# Designing a minibinder against a blue copper protein-like target

The starting design is a 78-residue helical minibinder that lies across a mostly hydrophobic, loop-rich patch of a blue copper protein-like target from Solanales.

Target sequence: MASSSTTKFLCLFLILGLASPSLATEHVVGDLLGWNLLVDFNAWASARVFKVGDTLRFNYLPLVHNVVRLPNEASLLNCITDTKLFIDGSGSTSFALNQIGDFYFCSSLFTDCLLNLKMKVSVVA

Starting binder: DDDDDDDALEKYTAAEIEAIIKLLEAEMKMARKLFRKIYKKAPKDNRHPVLEHQRAYEKRMRGPLKILKKMLKKKKKQ

Structure prediction before any mutation:
């Protein structure tokens, strides 16, 4: 009786212990400069690998910038923000990269998107 | 409103606010460069909207910059 319960308990721990924790990276968008007009986000993003489970951290001044997720590349290129999937203006935005594929971000405040405060992120497994 | 924005900034030190002001001023310089590039590429009969966008941008940025400078002055008196 006790041996059977102990065996089940050990098997449960072994199963949990064999589940490798995924290495998840928090990418600070723009590094020390943050989310603003001073950074070339095409270059910043191209220097990195984004994997499912990673997060993006956007740091910016609230009132000046925000973070908007757009549904497709055409919306990003044309700065069409009325179809946005996500919006946050808090000054410190965390976004989970929860699927493979492309994610599109911009700031929708003022002329930010027109001035290229925008970014495409391609996520792999 | 403006009062909510002041409250969000109270947690920052004077040094942090000063750094944010410098960053914002650098951004405004970059924006002038980007507007000039857009202006030069625009057809001559479509250049007026670029100037209007630039003026509106600069006007809208005065508010945040004023709030930050006011907060810096307040923090330096403490």
């Amino acid at each position: 009786m006790a041996s059977s319960s102990t065996t089940k308990f050990l098997c449960l721990f072994l199963i949990l212990g064999l589940a490798s924790p995924s290495l998840a990276t928090e990418h600070v968008v723009g590094d020390l400069l943050g989310w603003n007009l001073l950074v070339d986000f095409n270059a910043w993003a191209s220097a990195r690998v984004f994997k499912v489970g990673d997060t993006l951290r956007f740091n910016y001044l609230p009132l000046v910038h925000n973070v908007v997720r757009l549904p497709n590349e055409a919306s990003l290129l044309n700065c069409i923000t009325d179809t946005k999937l996500f919006i946050d203006g808090s000054g410190s935005t965390s976004f989970a990269l929860n699927q493979i594929g492309d994610f599109y971000f911009c700031s929708s405040l003022f002329t930010d998107c027109l001035l290229n405060l925008k970014m495409k992120v391609s996520v792999v497994a | 409103d403006d009062d909510d924005d002041d409250d969000a900034l109270e947690k920052y030190t004077a040094a942090e606010i000063e750094a944010i002001i410098k960053l914002l001023e650098a951004e405004m310089k970059m924006a002038r460069k980007l507007f000039r590039k857009i202006y030069k590429k625009a057809p001559k009969d479509n250049r007026h909207p670029v100037l209007e966008h630039q003026r509106a941008y600069e006007k809208r940025m005065r508010g945040p910059l004023k709030i930050l400078k006011k907060m810096l002055k307040k923090k330096k008196k403490q």

The binder's second helix makes most of the contacts. Its Glu27 sits against target Asn36, Leu38 and His65, hydrogen bonding to His65 and the backbone of Leu37. Along the same helix, Ile20 meets target Leu61, Leu24 meets Val64, and Leu34 and Phe35 cover Leu115. The third helix rests on target Val64, Phe110 and Thr111, while Asp5 in the first reaches target Leu63.

All structures and effects described here come from computation, with nothing measured. Each design is compared with its parent, the best design up to that point.

## 1. R60H

Carrying R60H, the binder is predicted to interact more strongly with the target than the starting design does. Position 60, in the third helix, lies against target Phe110 before and after the change. A compact histidine ring may suit that aromatic neighbour better than a long, charged arginine. Elsewhere, binder Met30 picks up target Leu38, and binder Met61 leaves Phe110. This design becomes the parent.

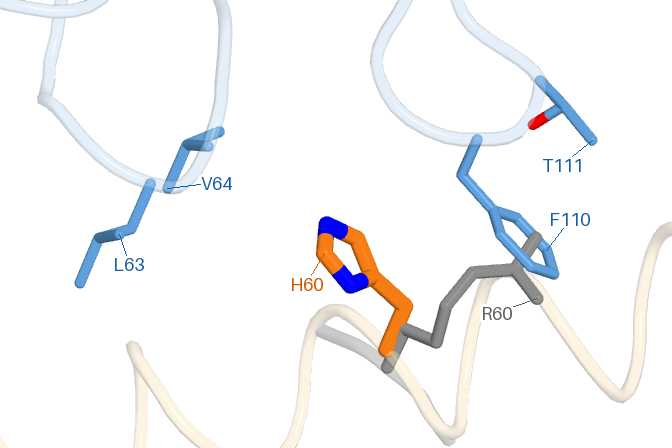
R60H near target Leu63, Val64, Phe110 and Thr111, with the old side chain gray, the new one orange and target residues blue. The close-ups each come from a single predicted structure, whose polar contacts are dashed; only those that persist from model to model count as bonds in the text.

## 2. L24F, M30I and Y57I

Should L24F, M30I and Y57I be made, recognition of the target is expected to deteriorate. In the parent, binder Leu24, Met30 and Tyr57 touch target Val64, Leu38 and Phe110 respectively. The variant has no reliable placement on the target. All the replacements are hydrophobic, so shape may be the problem, but no single change can be blamed. None is kept.

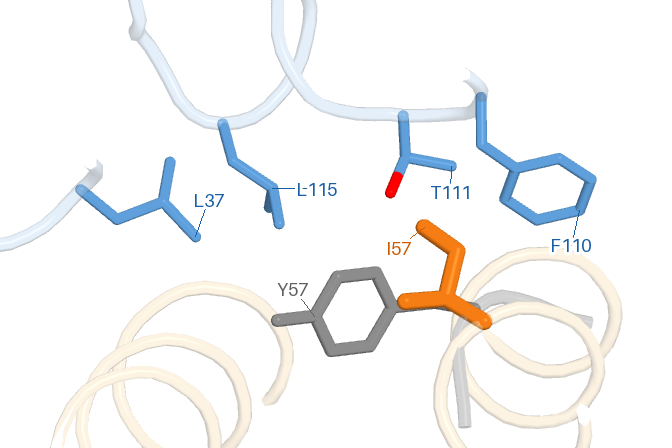
Y57I overlaid on the parent's pose, with target Leu37, Phe110, Thr111 and Leu115.

## 3. A26L and E27L

With A26L and E27L in place, predicted binding stays about level. The binder sits differently, however. Position 26 loses its contact with target Leu38, and Leu27, whose side chain cannot make glutamate's hydrogen bonds, lies against target Leu61 instead. A similar outcome can therefore hide a different interface. The parent stays.

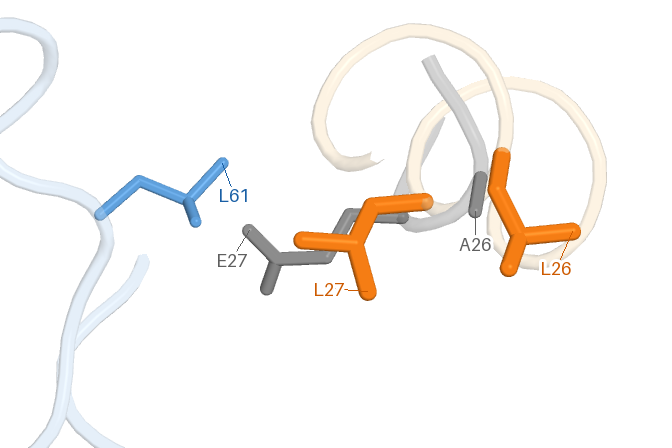
E27L and A26L with target Leu61, the old binder superimposed on the new pose.

## 4. L23V and F35Y

With L23V and F35Y assessed together, the binder underperforms the parent in the prediction. Position 23 only grazes target Asn36 and Leu38 as either leucine or valine. Tyr35 keeps phenylalanine's contact with target Leu115 and now hydrogen bonds to Thr111, while binder Met30 loses target Leu38. That loss may contribute, but the changes cannot be separated. A new hydrogen bond does not guarantee a gain, and the pair is dropped.

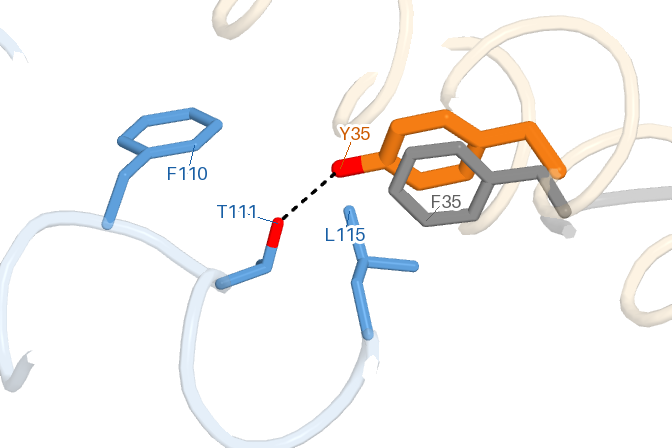
F35Y beside target Phe110, Thr111 and Leu115.

## 5. L23Y, E27N and M30Q

Let's talk about L23Y, E27N and M30Q. Together they are predicted to hurt binding badly, and no dependable pose emerges. All three positions face the target's Asn36 to Leu38 loop in the parent. Asparagine is shorter than glutamate and may not reach its hydrogen-bond partners, glutamine puts a polar group where methionine met target Leu38, and tyrosine adds bulk. Any of these could matter, and none is retained.

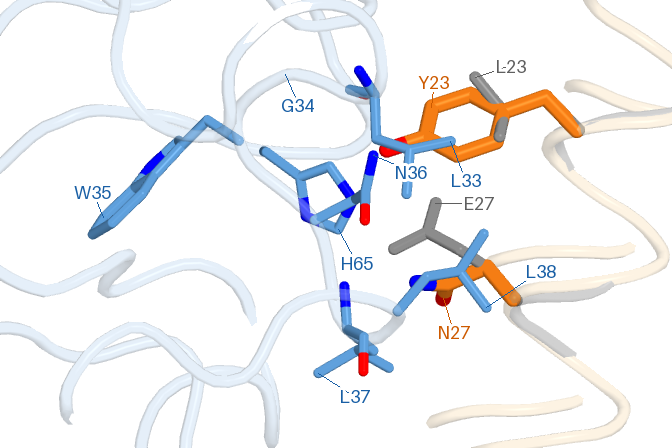
E27N and L23Y placed on the parent's pose, with target Leu33 through Leu38 and His65.

## 6. L34V and A56Q

Carrying L34V and A56Q, the binder forms a weaker modelled interaction than the parent. Binder Leu34 normally rests on target Leu115, and Ala56 on target Phe110. Valine might fall short of the former, while glutamine might crowd the latter. With the variant's position uncertain, both ideas remain guesses, and the parent is unchanged.

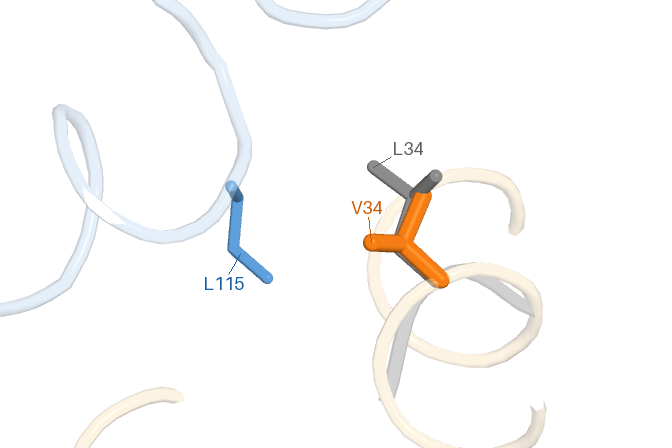
L34V and target Leu115, shown in the parent's pose.

## 7. A26L and E27Q

Should A26L and E27Q be made, predicted recognition deteriorates sharply. The parent's contacts from Ala26 to target Leu38, and from Glu27 to the Leu37 backbone and His65, give way to an unresolved pose. Design 3 differs only in having leucine at 27, so that position matters when Leu26 is present. Perhaps the larger residue at 26 disturbs the original fit and glutamine cannot support the alternative one. Both changes are discarded.

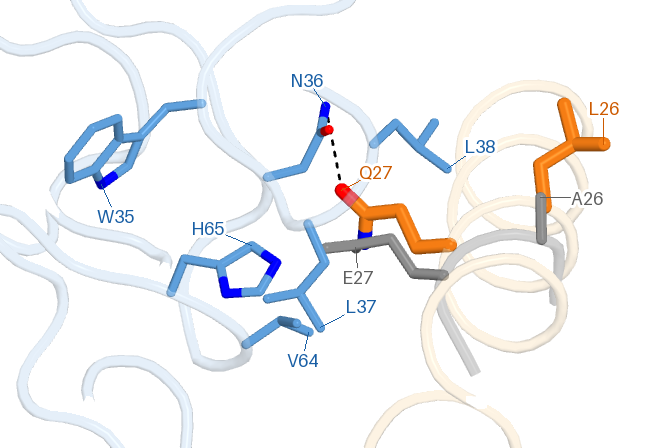
E27Q and A26L with target Trp35 through Leu38, Val64 and His65.

## 8. E27F, Y57K and H60K

With E27F, Y57K and H60K in place, predicted binding falls steeply. Phenylalanine removes the hydrogen-bonding group at binder position 27, while lysines replace the rings at 57 and 60 that lay against target Phe110. No trustworthy pose is found, plausibly because both the polar anchor and the aromatic packing are disturbed. The parent stands.

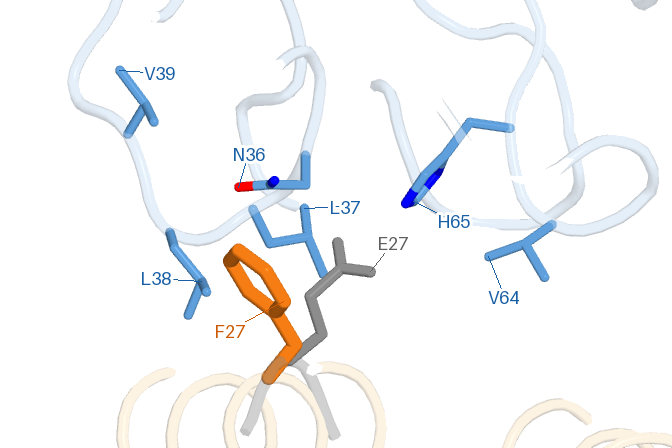
E27F mapped onto the parent's pose, among target Asn36 through Val39, Val64 and His65.

## 9. L34H and F35W

When L34H and F35W are assessed, the modelled binder does worse than the parent. Binder Leu34 and Phe35 share target Leu115, with Phe35 also touching Thr111. Histidine is more polar than leucine and tryptophan is bulkier than phenylalanine, so either could spoil that fit. The variant cannot be placed with confidence and is set aside.

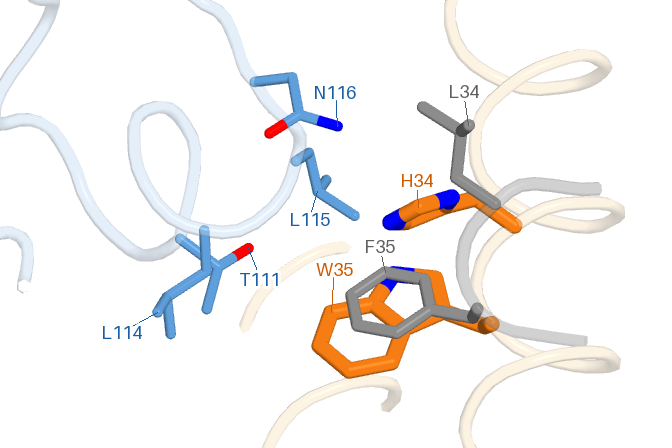
F35W and L34H with target Thr111, Leu114, Leu115 and Asn116.

## 10. A8V

Next, let's talk about A8V. It makes little difference to predicted binding. Neither alanine nor valine at this first-helix position holds a lasting contact with the target, which probably explains why. Binder Ile38 does gain target Leu114, without an evident benefit. Ala8 stays.

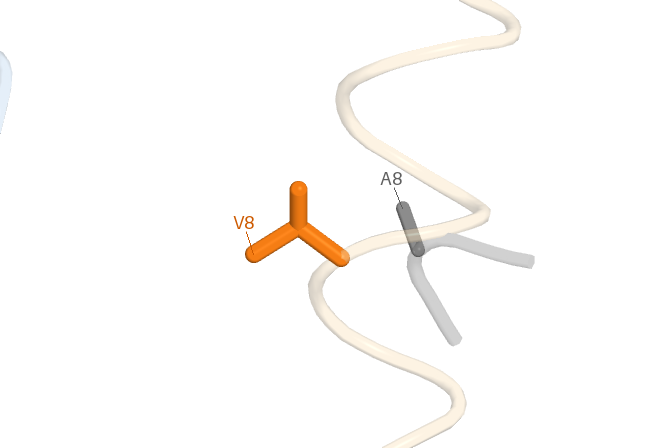
A8V, with no target residue near enough to be drawn.

## 11. L9Y and P64V

Carrying L9Y and P64V, the binder is predicted to interact far more strongly than the parent. Leu9 had no consistent target contact, whereas Tyr9 lies against target Leu61 and Pro62 and hydrogen bonds to the Pro62 backbone. Binder position 64 touches the target's own Val64 as either proline or valine, though valine may allow a more regular third helix.

Binder Tyr12 also gains target Leu61 and binder Ile38 gains Leu114, while binder Phe35 pulls away from Thr111 and Leu115. The new first-helix contacts are an attractive explanation, but this design cannot divide the credit. Both changes go into the new parent.

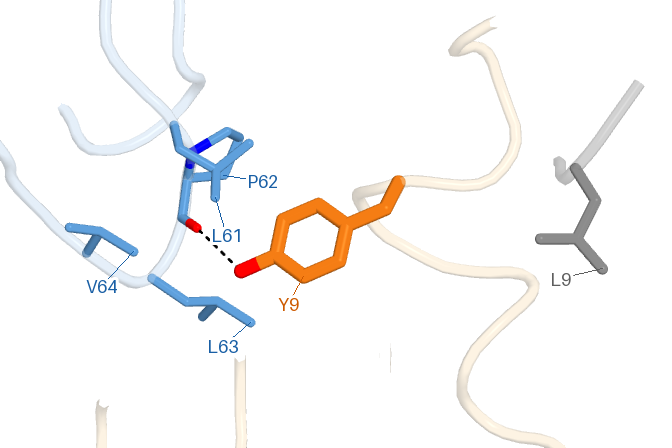
L9Y with target Leu61, Pro62, Leu63 and Val64, the old binder superimposed on the new pose.

## 12. A26S, E27Q and A56E

Should A26S, E27Q and A56E be made, recognition is expected to worsen. Ser26 still meets target Leu38, and Gln27 preserves the hydrogen bonds to the Leu37 backbone and His65. Glu56, however, loses alanine's contact with target Phe110, as does the neighbouring binder Tyr57. Binder Phe35 returns to target Thr111 and Leu115, and binder His53 to Thr111. A charge beside Phe110 may be unwelcome, although the other changes could also contribute. None carries forward.

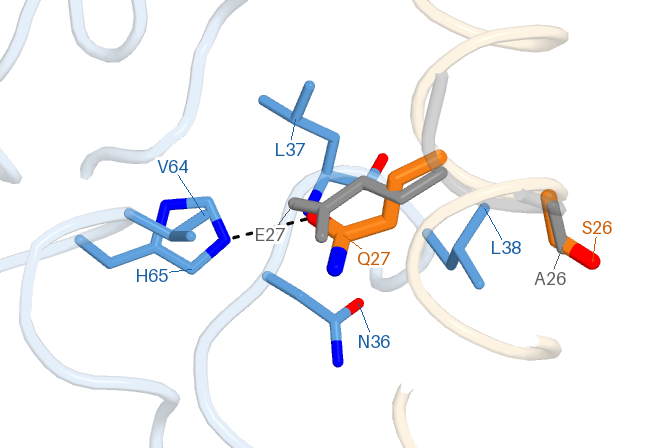
E27Q and A26S beside target Asn36, Leu37, Leu38, Val64 and His65.

## 13. L24F, F35H and I38T

With L24F, F35H and I38T in place, computed binding stays roughly level. Phe24 covers target Leu61 and Val64 just as leucine did. His35 hydrogen bonds to target Thr111 and sits against Leu115, which phenylalanine only brushed. Thr38 gives up isoleucine's contact with target Leu114, while binder Leu23, His53 and Leu68 gain target contacts. Gains and losses may cancel, and the parent is retained.

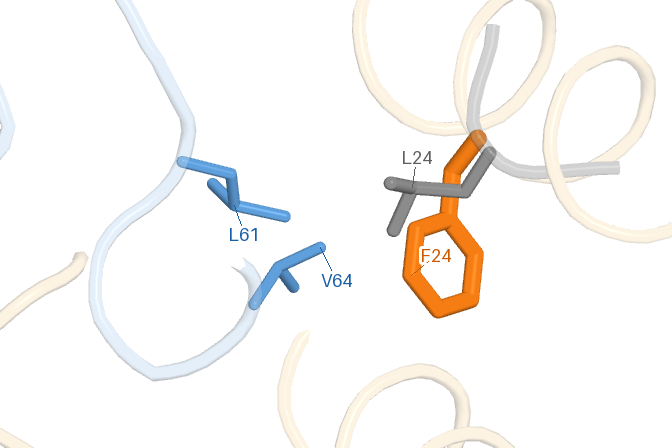
L24F next to target Leu61 and Val64.

## 14. Y9F

Assessed with Y9F alone, the binder is predicted to underperform the parent. This change removes only a hydroxyl. Phe9 still touches target Leu61, but both the packing against Pro62 and the hydrogen bond to its backbone disappear. The hydroxyl therefore seems to hold the ring against this loop, presumably by donating to the proline's carbonyl. Tyr9 stays.

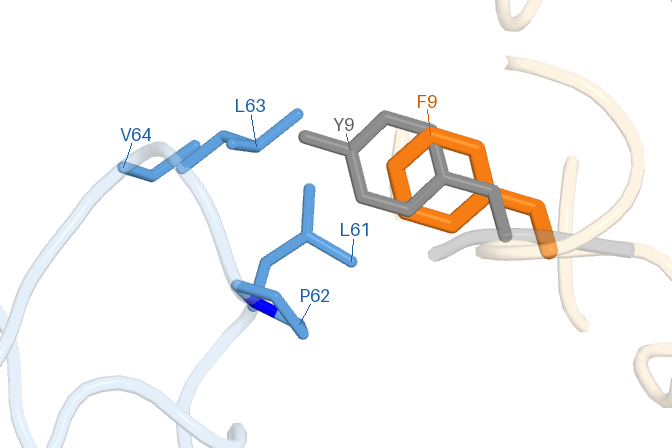
Y9F with target Leu61, Pro62, Leu63 and Val64.

## 15. A8D and Y9F

Now let's talk about A8D with Y9F. The pair hurts predicted binding. Phe9 again keeps target Leu61 and loses Pro62. Ala8 skims target Pro62 and Leu63, and Asp8 skims only Leu63. Since Y9F is unfavorable alone, the missing hydroxyl could account for the result, and aspartate does not rescue it. Neither change is adopted.

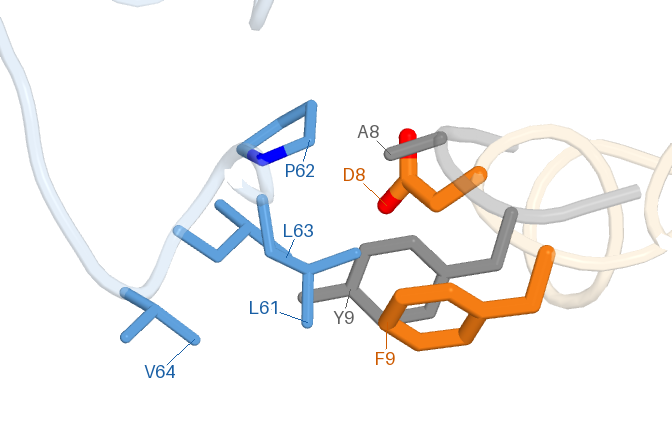
Y9F and A8D alongside target Leu61 through Val64.

## 16. D5F, F35Y and H60N

Carrying D5F, F35Y and H60N, the binder forms a stronger predicted interaction than the parent. Asp5 has no stable contact in the parent, while Phe5 gives target Leu63 a hydrophobic partner. Tyr35 goes beyond phenylalanine's light touch on target Leu115, covering Leu114 and Leu115 and hydrogen bonding to Thr111. Asn60 keeps target Phe110 but lacks histidine's hydrogen bond to the Leu63 backbone.

Elsewhere, target Leu61 exchanges binder Tyr9 and Tyr12 for Leu23, target Phe110 exchanges binder Ala56 for Met61, and binder Tyr57 reaches target Leu115. F35Y also appeared in the weaker design 4, so its value may depend on its surroundings. All three changes are kept, with the credit undivided.

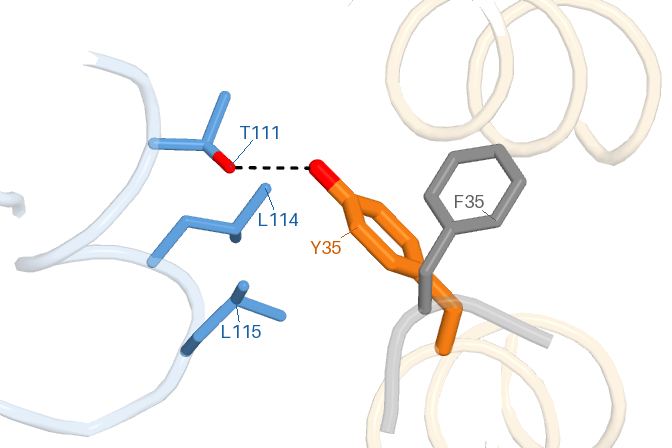
F35Y with target Thr111, Leu114 and Leu115.

## What this target wants

Design 16 is the best overall, with a confidently modelled interface and far better predicted binding than the start. Its net changes are D5F, L9Y, F35Y, R60N and P64V.

Final binder: DDDDFDDAYEKYTAAEIEAIIKLLEAEMKMARKLYRKIYKKAPKDNRHPVLEHQRAYEKNMRGVLKILKKMLKKKKKQ

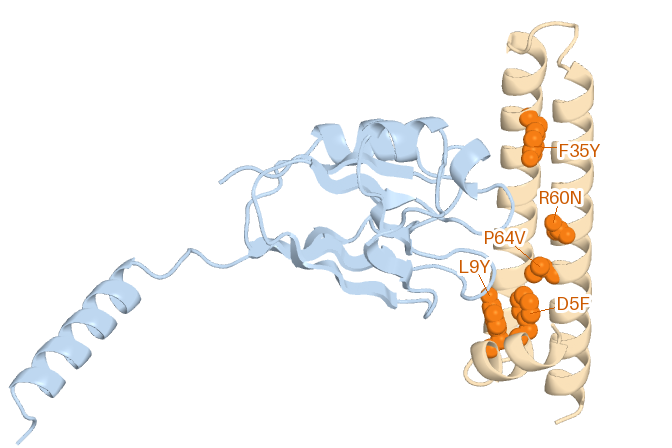
The final complex, with the target pale blue, the binder pale orange and side chains that differ from the start as orange spheres.

The predictions favor hydrophobic cover for the target's loops, secured by well-placed hydrogen bonds. The clearest preference is tyrosine over phenylalanine at binder position 9, where it bonds to the target Pro62 backbone. Nearby, binder Phe5 covers target Leu63, and binder Ile20 and Leu23 cover Leu61.

In the middle, the favored designs keep Glu27 bonded to target His65 and the Leu37 backbone, with a small Ala26 and a hydrophobic Met30 against target Leu38. No design replacing Glu27 improves on its parent, though it is never changed alone.

Binder Leu34, Tyr35, Ile38 and Tyr57 supply hydrophobic surface around target Leu114 and Leu115, with Tyr35 also bonding to Thr111. Beside target Phe110, binder position 60 does better as histidine than as arginine and accommodates asparagine, with Met61 alongside.

The predictions argue against removing the Tyr9 hydroxyl. More tentatively, because these changes came in groups, they discourage charged side chains facing target Phe110, smaller or more polar replacements for binder Leu34, and reworking several residues around binder Glu27 at once.